# Side-chain substitutions in a minibinder against an HTH asnC-type domain-containing protein

The target is an HTH asnC-type domain-containing protein.

Target sequence: MDPIDRKILGFLREDATRTYADMAAHLHLSPPALHDRVKKLKARGVIRRTTVDLDPEALDRSFCAFVHVETEGYAKDVLKDVAEADPAVEEMHGVAGSSSAILKVRTRDAAGLEELLRRLFETGAVRRTESFVVLRTYLERGISP

Starting binder sequence: MTLQVILTYERNPDIIGGYERVELRIVVGDETEILEIDDDSQEFARALQAATDFVKAILEALQ

Predicted starting complex, target first:
């Protein structure tokens, strides 16, 4: 990936609504040349998708926790099914160590977290969870090109 | 100052029928309070919410 591609990614990460004409002018490229670079970045999977960043408090999901999950045996698929079915789960990571997975979750309140934990235990695959309540988020951002 | 709210759910393999041990840990500075909560989903949620609200209020006051 060359320096021009990295600058394109930087512009789009800052504001994905930037026009190709605007970026092309900044980078001293023709609009067709910039469009071709973006098309290739998408085709190669460097740009995975375009989305919006939403305010959790405005959506009444201000209760945030990191849930460490210890499983009985091989349970990744069962946990993944629960996580995919519940929009409160924003991230699920398989991790090394005593925990099998760590989930990042946002719910309306503590009752929402309890409902998710109950569904996890109902799978029969969960031995233990440890939920670390987020008191304040100081920094949250995506990957930087 | 250390501030924490941690909720632990644990299956007790010695109890038939899926008894779960629930522990709520609250840390404010050098003080730690540990509450064991009965297996009642409404009680768990209320205690967790109250502890979270309390600790968040302390964090805000320190700002």
């Amino acid at each position: 990936m060359d320096p021009i591609d990295r600058k394109i990614l930087g512009f789009l990460r800052e504001d994905a609504t930037r026009t190709y004409a605007d970026m092309a002018a900044h980078l001293h490229l023709s609009p067709p040349a910039l469009h071709d670079r973006v098309k290739k970045l998408k085709a190669r999977g460097v740009i995975r998708r375009t989305t919006v960043d939403l305010d959790p408090e405005a959506l009444d999901r201000s209760f945030c926790a990191f849930v460490h999950v210890e499983t009985e045996g091989y349970a990744k698929d069962v946990l993944k099914d629960v996580a995919e079915a519940d929009p409160a789960v924003e991230e699920m990571h398989g991790v090394a160590g005593s925990s099998s997975a760590i989930l990042k979750v946002r719910t309306r309140d503590a009752a929402g977290l309890e409902e998710l934990l109950r569904r996890l235990f109902e799978t029969g695959a969960v031995r233990r969870t440890e939920s670390f309540v987020v008191l304040r988020t100081y920094l949250e951002r995506g990957i930087s090109p | 100052m250390t501030l924490q709210v941690i909720l632990t759910y644990e299956r007790n393999p010695d109890i038939i029928g899926g008894y779960e041990r629930v522990e709520l840990r609250i840390v404010v500075g050098d003080e730690t309070e540990i509450l064991e909560i009965d297996d009642d989903s409404q009680e768990f949620a209320r205690a967790l919410q109250a502890a979270t609200d309390f600790v968040k209020a302390i964090l805000e006051a320190l700002q």

All structures and outcomes described here are computed predictions, and none has been measured.

## Trial 1: I6T

What is the verdict on I6T?

Prediction: Neutral, so the starting design remains the reference, the best design so far. In the binder's first strand, Ile6 and Thr6 both rest against target Glu130 and Phe132, perhaps because they share a β-branched shape.

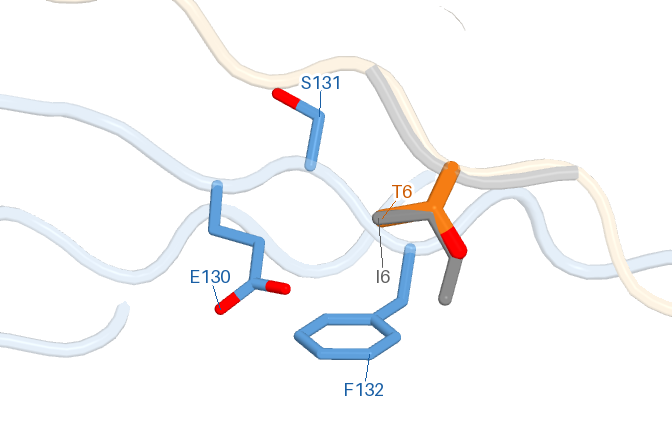
I6T, with the old side chain in gray, the new one in orange, and target Glu130, Ser131 and Phe132 in blue. Throughout, dashed lines are the polar contacts of just the one model drawn; some don't hold up in repeat predictions, and the text doesn't count them.

## Trial 2: R11I

Does R11I improve, impair or maintain binding?

Prediction: It likely maintains binding, and the reference stands. In the first strand, Ile11 keeps arginine's contact with target Phe121 and its backbone hydrogen bond with target Arg127. Packing against Arg127 and a hydrogen bond to the target's Gly124 backbone disappear at no apparent net cost.

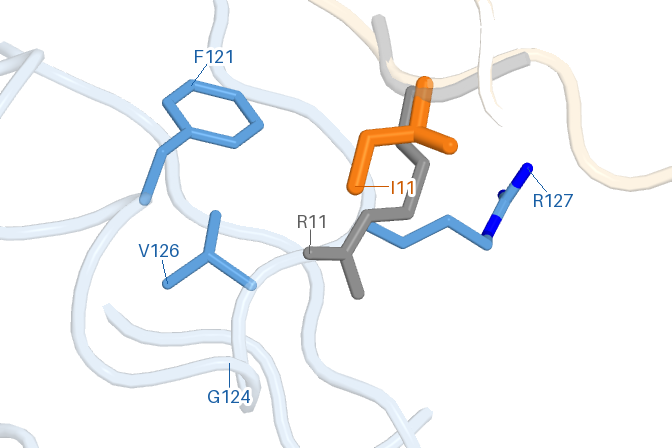
R11I beside target Phe121, Gly124 and Arg127.

## Trial 3: V5N

How would V5N change the interaction with the target?

Prediction: It would weaken it greatly, so Val5 stays. This first-strand valine pairs its backbone with target Val133 and also nestles against it. The asparagine variant cannot be placed reliably on the target, leaving its contacts unknown. A polar side chain less suited to strands may disrupt both the hydrophobic contact and the pairing.

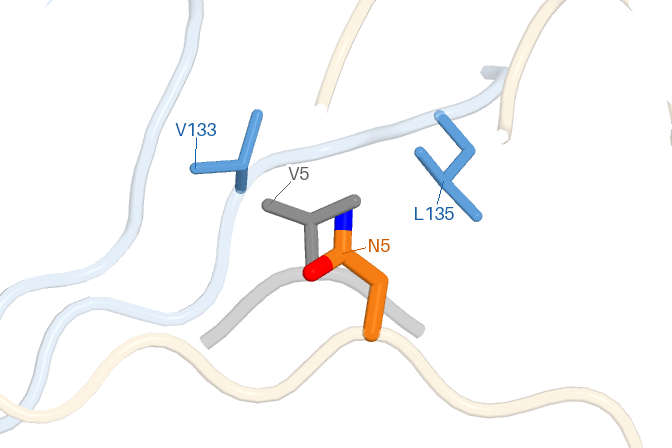
V5N beside target Val133 and Leu135.

## Trial 4: R11A

What is the verdict on R11A?

Prediction: Beneficial, and this variant becomes the reference. Binder Ala11 gives up the hydrogen bond to target Gly124, but still touches target Phe121 and Arg127 and keeps the backbone bond to the latter. Since isoleucine brings no gain here, small size probably matters more than removal of the charge.

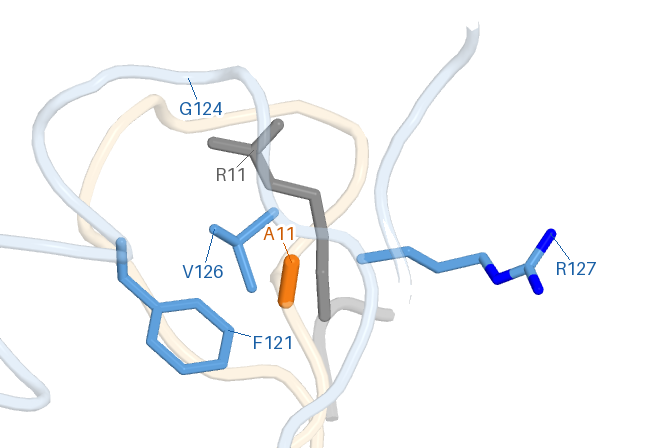
R11A beside target Phe121, Gly124 and Arg127.

## Trial 5: Q4S

Does Q4S improve, impair or maintain binding?

Prediction: It likely maintains binding, and the reference keeps Gln4. Either side chain at this first-strand position only grazes target Leu135, so there seems little to gain or lose.

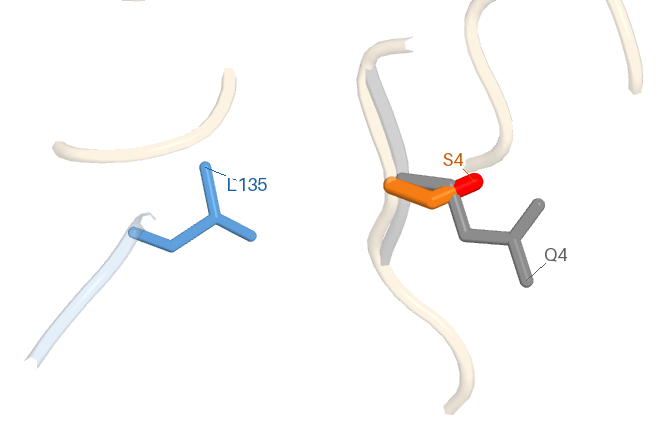
Q4S beside target Leu135.

## Trial 6: L59D

How would L59D change the interaction?

Prediction: It likely wouldn't change its strength, so Leu59 stays. This leucine in the binder's helix lies against target Leu135 and Arg136. Aspartate replaces that packing with a salt bridge to Arg136, and binder Glu60 forms one too. Charge pairing may offset the lost nonpolar contact.

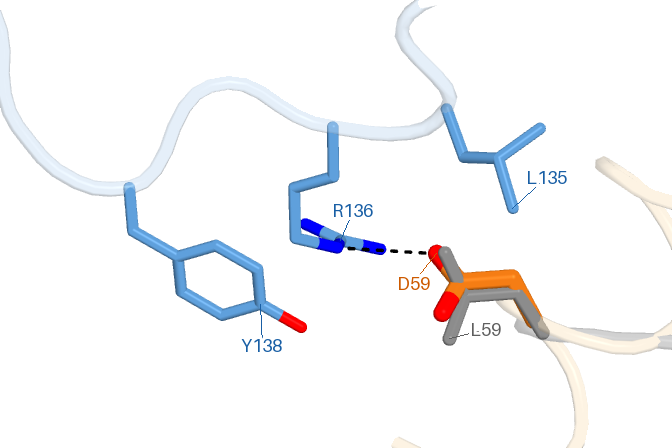
L59D beside target Leu135, Arg136 and Tyr138.

## Trial 7: Y9L

What is the verdict on Y9L?

Prediction: Beneficial, making Y9L+R11A the reference. Like tyrosine, first-strand Leu9 meets target Leu117 and Phe121 and pairs its backbone with target Thr129. Target Glu130 now touches binder Thr8 instead of Ile6, and binder Ile16 reaches target Glu122. The smaller, wholly nonpolar leucine may fit the hydrophobic patch better and let its neighbors settle.

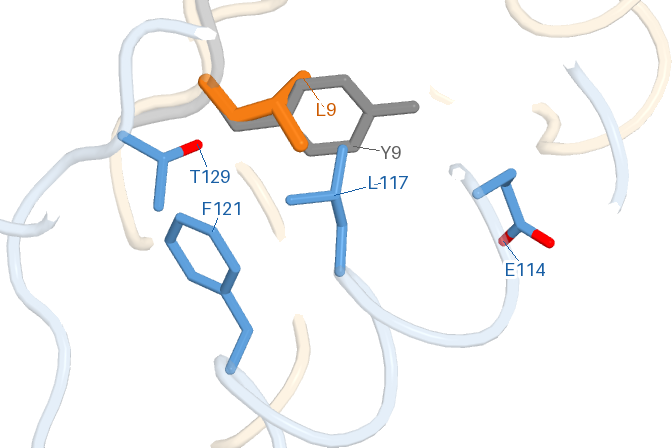
Y9L beside target Leu117, Phe121 and Thr129.

## Trial 8: K56R

Does K56R improve, impair or maintain binding?

Prediction: It likely maintains binding and is not carried forward. From the binder's helix, Arg56 preserves lysine's contact with target Leu135 and adds hydrogen bonds to the backbone of target Ser62 and Val134. The contacts do not explain why these bring no gain.

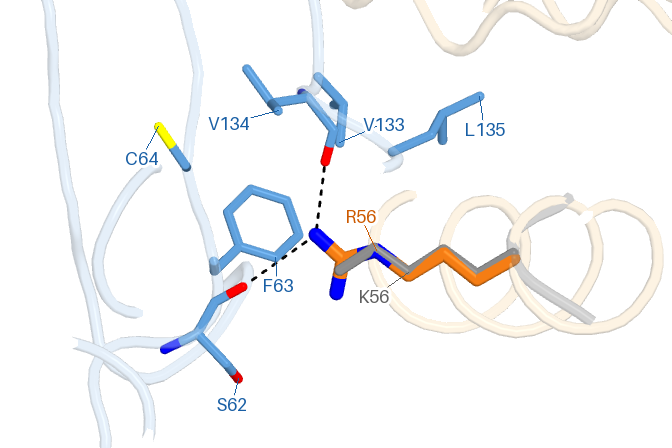
K56R beside target Ser62, Val134 and Leu135.

## Trial 9: Y19D

How would Y19D change the interaction?

Prediction: It would weaken it, so Tyr19 stays. This binder loop tyrosine leans on target Phe121, whereas aspartate finds no lasting partner on the target. Binder Glu20 now touches Phe121, but binder Glu10 loses its salt bridge with target Arg128, and binder Ile16 leaves target Glu122. The aromatic ring plausibly anchors the loop.

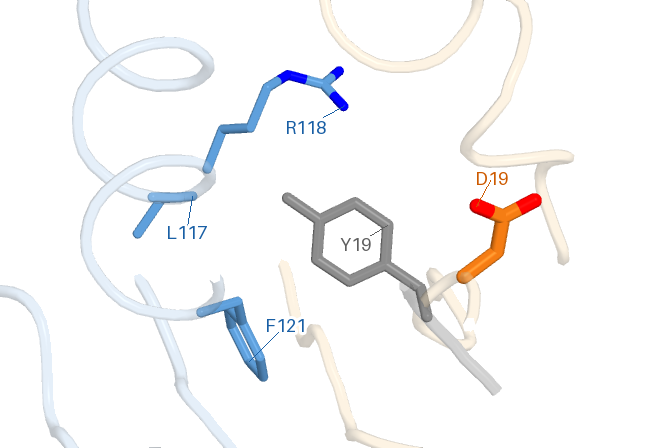
Y19D beside target Leu117, Arg118 and Phe121.

## Trial 10: S41Q

What is the verdict on S41Q?

Prediction: Neutral, leaving the reference as it is. In the binder's helix, Ser41 touches target Glu114, while the longer glutamine instead hydrogen-bonds to target Arg118. The exchange appears roughly even.

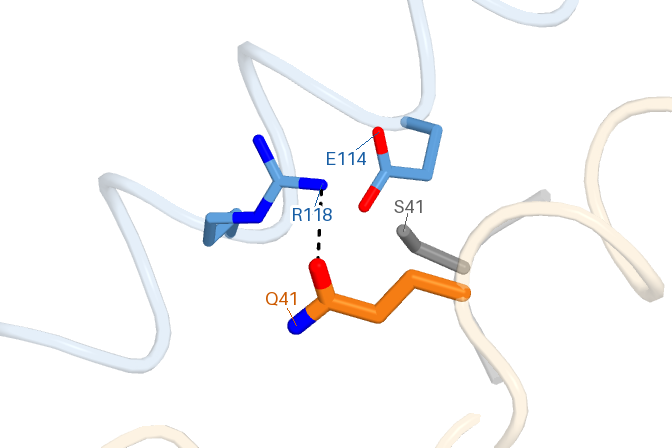
S41Q beside target Glu114 and Arg118.

## Trial 11: L7A

Does L7A improve, impair or maintain binding?

Prediction: It likely maintains binding, and Leu7 is retained. This first-strand position holds target Ser131 through a backbone hydrogen bond that alanine also makes, which may explain the tolerance. Binder Tyr19 gains a hydrogen bond to target Glu114 without evident benefit.

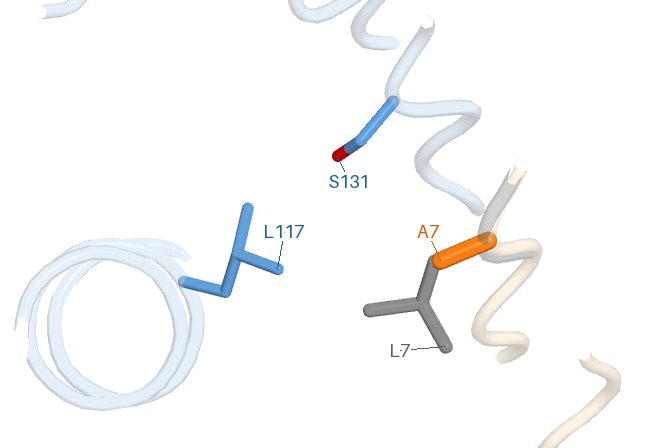
L7A beside target Leu117 and Ser131.

## Trial 12: F44I

How would F44I change the interaction?

Prediction: It would strengthen it, and Y9L+R11A+F44I becomes the reference. In the binder's helix, both Phe44 and Ile44 contact target Glu114. The new hydrogen bonds come from the binder's loop: the Gly17 backbone reaches target Arg118, and Tyr19 reaches target Glu114 and the Arg118 backbone. Removing the bulky ring may give that loop room to approach.

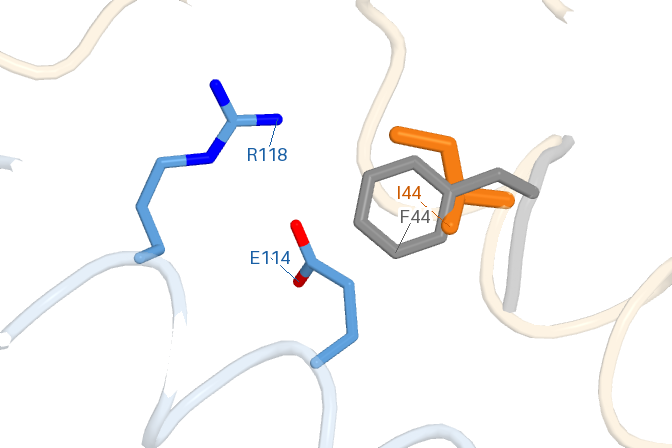
F44I beside target Glu114 and Arg118.

## Trial 13: Y19F

What is the verdict on Y19F?

Prediction: Neutral, so the reference keeps Tyr19. Phenylalanine in this loop still lies against target Arg118 and Phe121, but lacks tyrosine's hydrogen bonds to target Glu114 and the Arg118 backbone. Binder Gly17 also loses its backbone bond with Phe121. Alongside Y19D, this suggests that the ring matters more than the hydroxyl.

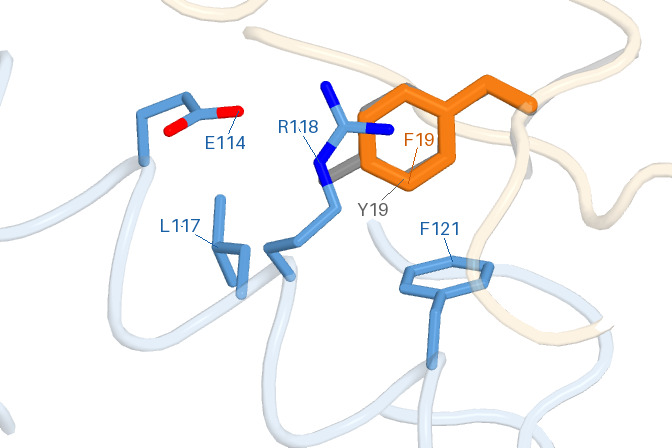
Y19F beside target Glu114, Arg118 and Phe121.

## Trial 14: D39R

Does D39R improve, impair or maintain binding?

Prediction: It likely maintains binding, and Asp39 stays. This binder loop aspartate forms a salt bridge with target Arg118, while arginine makes no persistent target contact. Binder Gly17 and Tyr19 also lose their hydrogen bonds to Arg118. The contacts leave it unclear why these losses are tolerated.

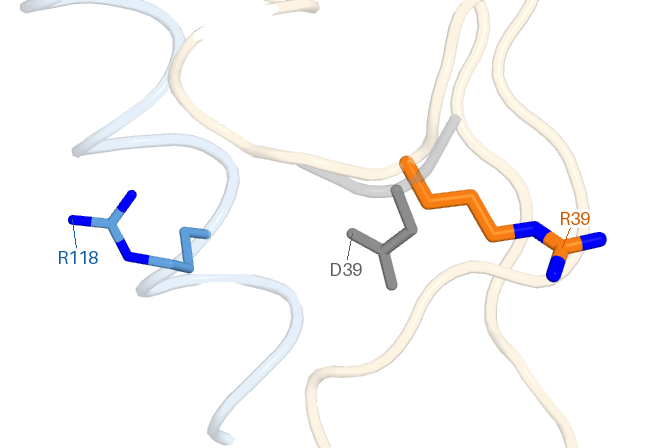
D39R beside target Arg118.

## Trial 15: T8Q

How would T8Q change the interaction?

Prediction: It likely wouldn't change its strength, so Thr8 remains. First-strand Gln8 keeps threonine's contacts with target Arg128 and Glu130 and adds a hydrogen bond to Arg128, whose positive charge is no longer near binder Arg21. Both changes look favorable, but the cost of ordering a flexible glutamine may cancel them.

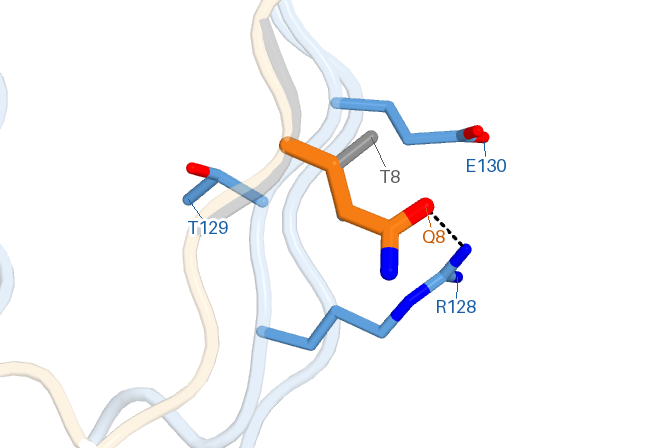
T8Q beside target Arg128, Thr129 and Glu130.

## Trial 16: S41E

What is the verdict on S41E?

Prediction: Neutral, and the reference is unchanged. In this reference, Ser41 of the binder's helix hydrogen-bonds to target Glu114 and Arg118. Glutamate forms a salt bridge with Arg118 but also presses against the like-charged Glu114, so attraction and repulsion may balance.

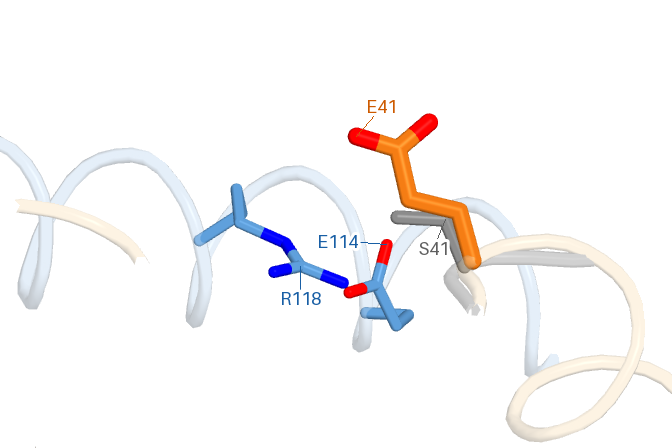
S41E beside target Glu114 and Arg118.

## Which design ranks best overall?

The Y9L+R11A+F44I variant does, and it is predicted to bind far better than the starting design.

Final binder sequence: MTLQVILTLEANPDIIGGYERVELRIVVGDETEILEIDDDSQEIARALQAATDFVKAILEALQ

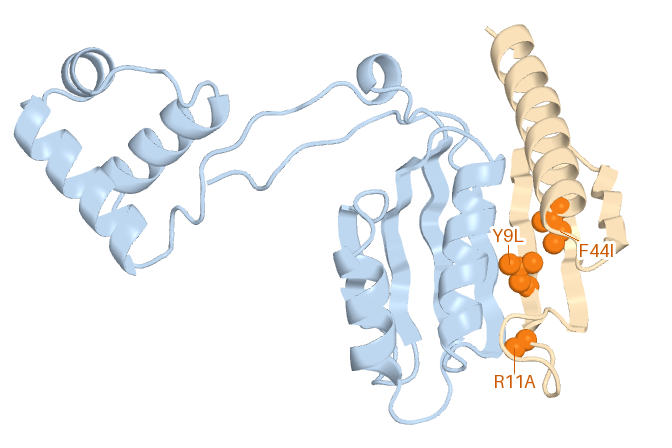
The final complex, with the target in pale blue, the binder in pale orange and the side chains of Y9L+R11A+F44I as orange spheres.

## What does this target want from a binder?

The predictions favor a binder strand whose positions 5, 7, 9 and 11 pair backbone to backbone with target Val133, Ser131, Thr129 and Arg127. Along it, they prefer hydrophobic valine to asparagine at 5, aliphatic leucine to tyrosine at 9, and small alanine to arginine or isoleucine at 11.

Elsewhere on the binder, they favor an aromatic ring at loop position 19, against target Phe121, and isoleucine over phenylalanine at helix position 44. Binder Leu48, Thr52 and Val55 cover target Phe63, Val133 and Leu135 in the model, although no trial tests them.

The substitutions to avoid are those that put a polar group in place of the packing at binder position 5 or 19, with V5N predicted to cost the most. Extra hydrogen bonds or salt bridges from binder positions 8, 41, 56 and 59 are tolerated but bring no predicted gain.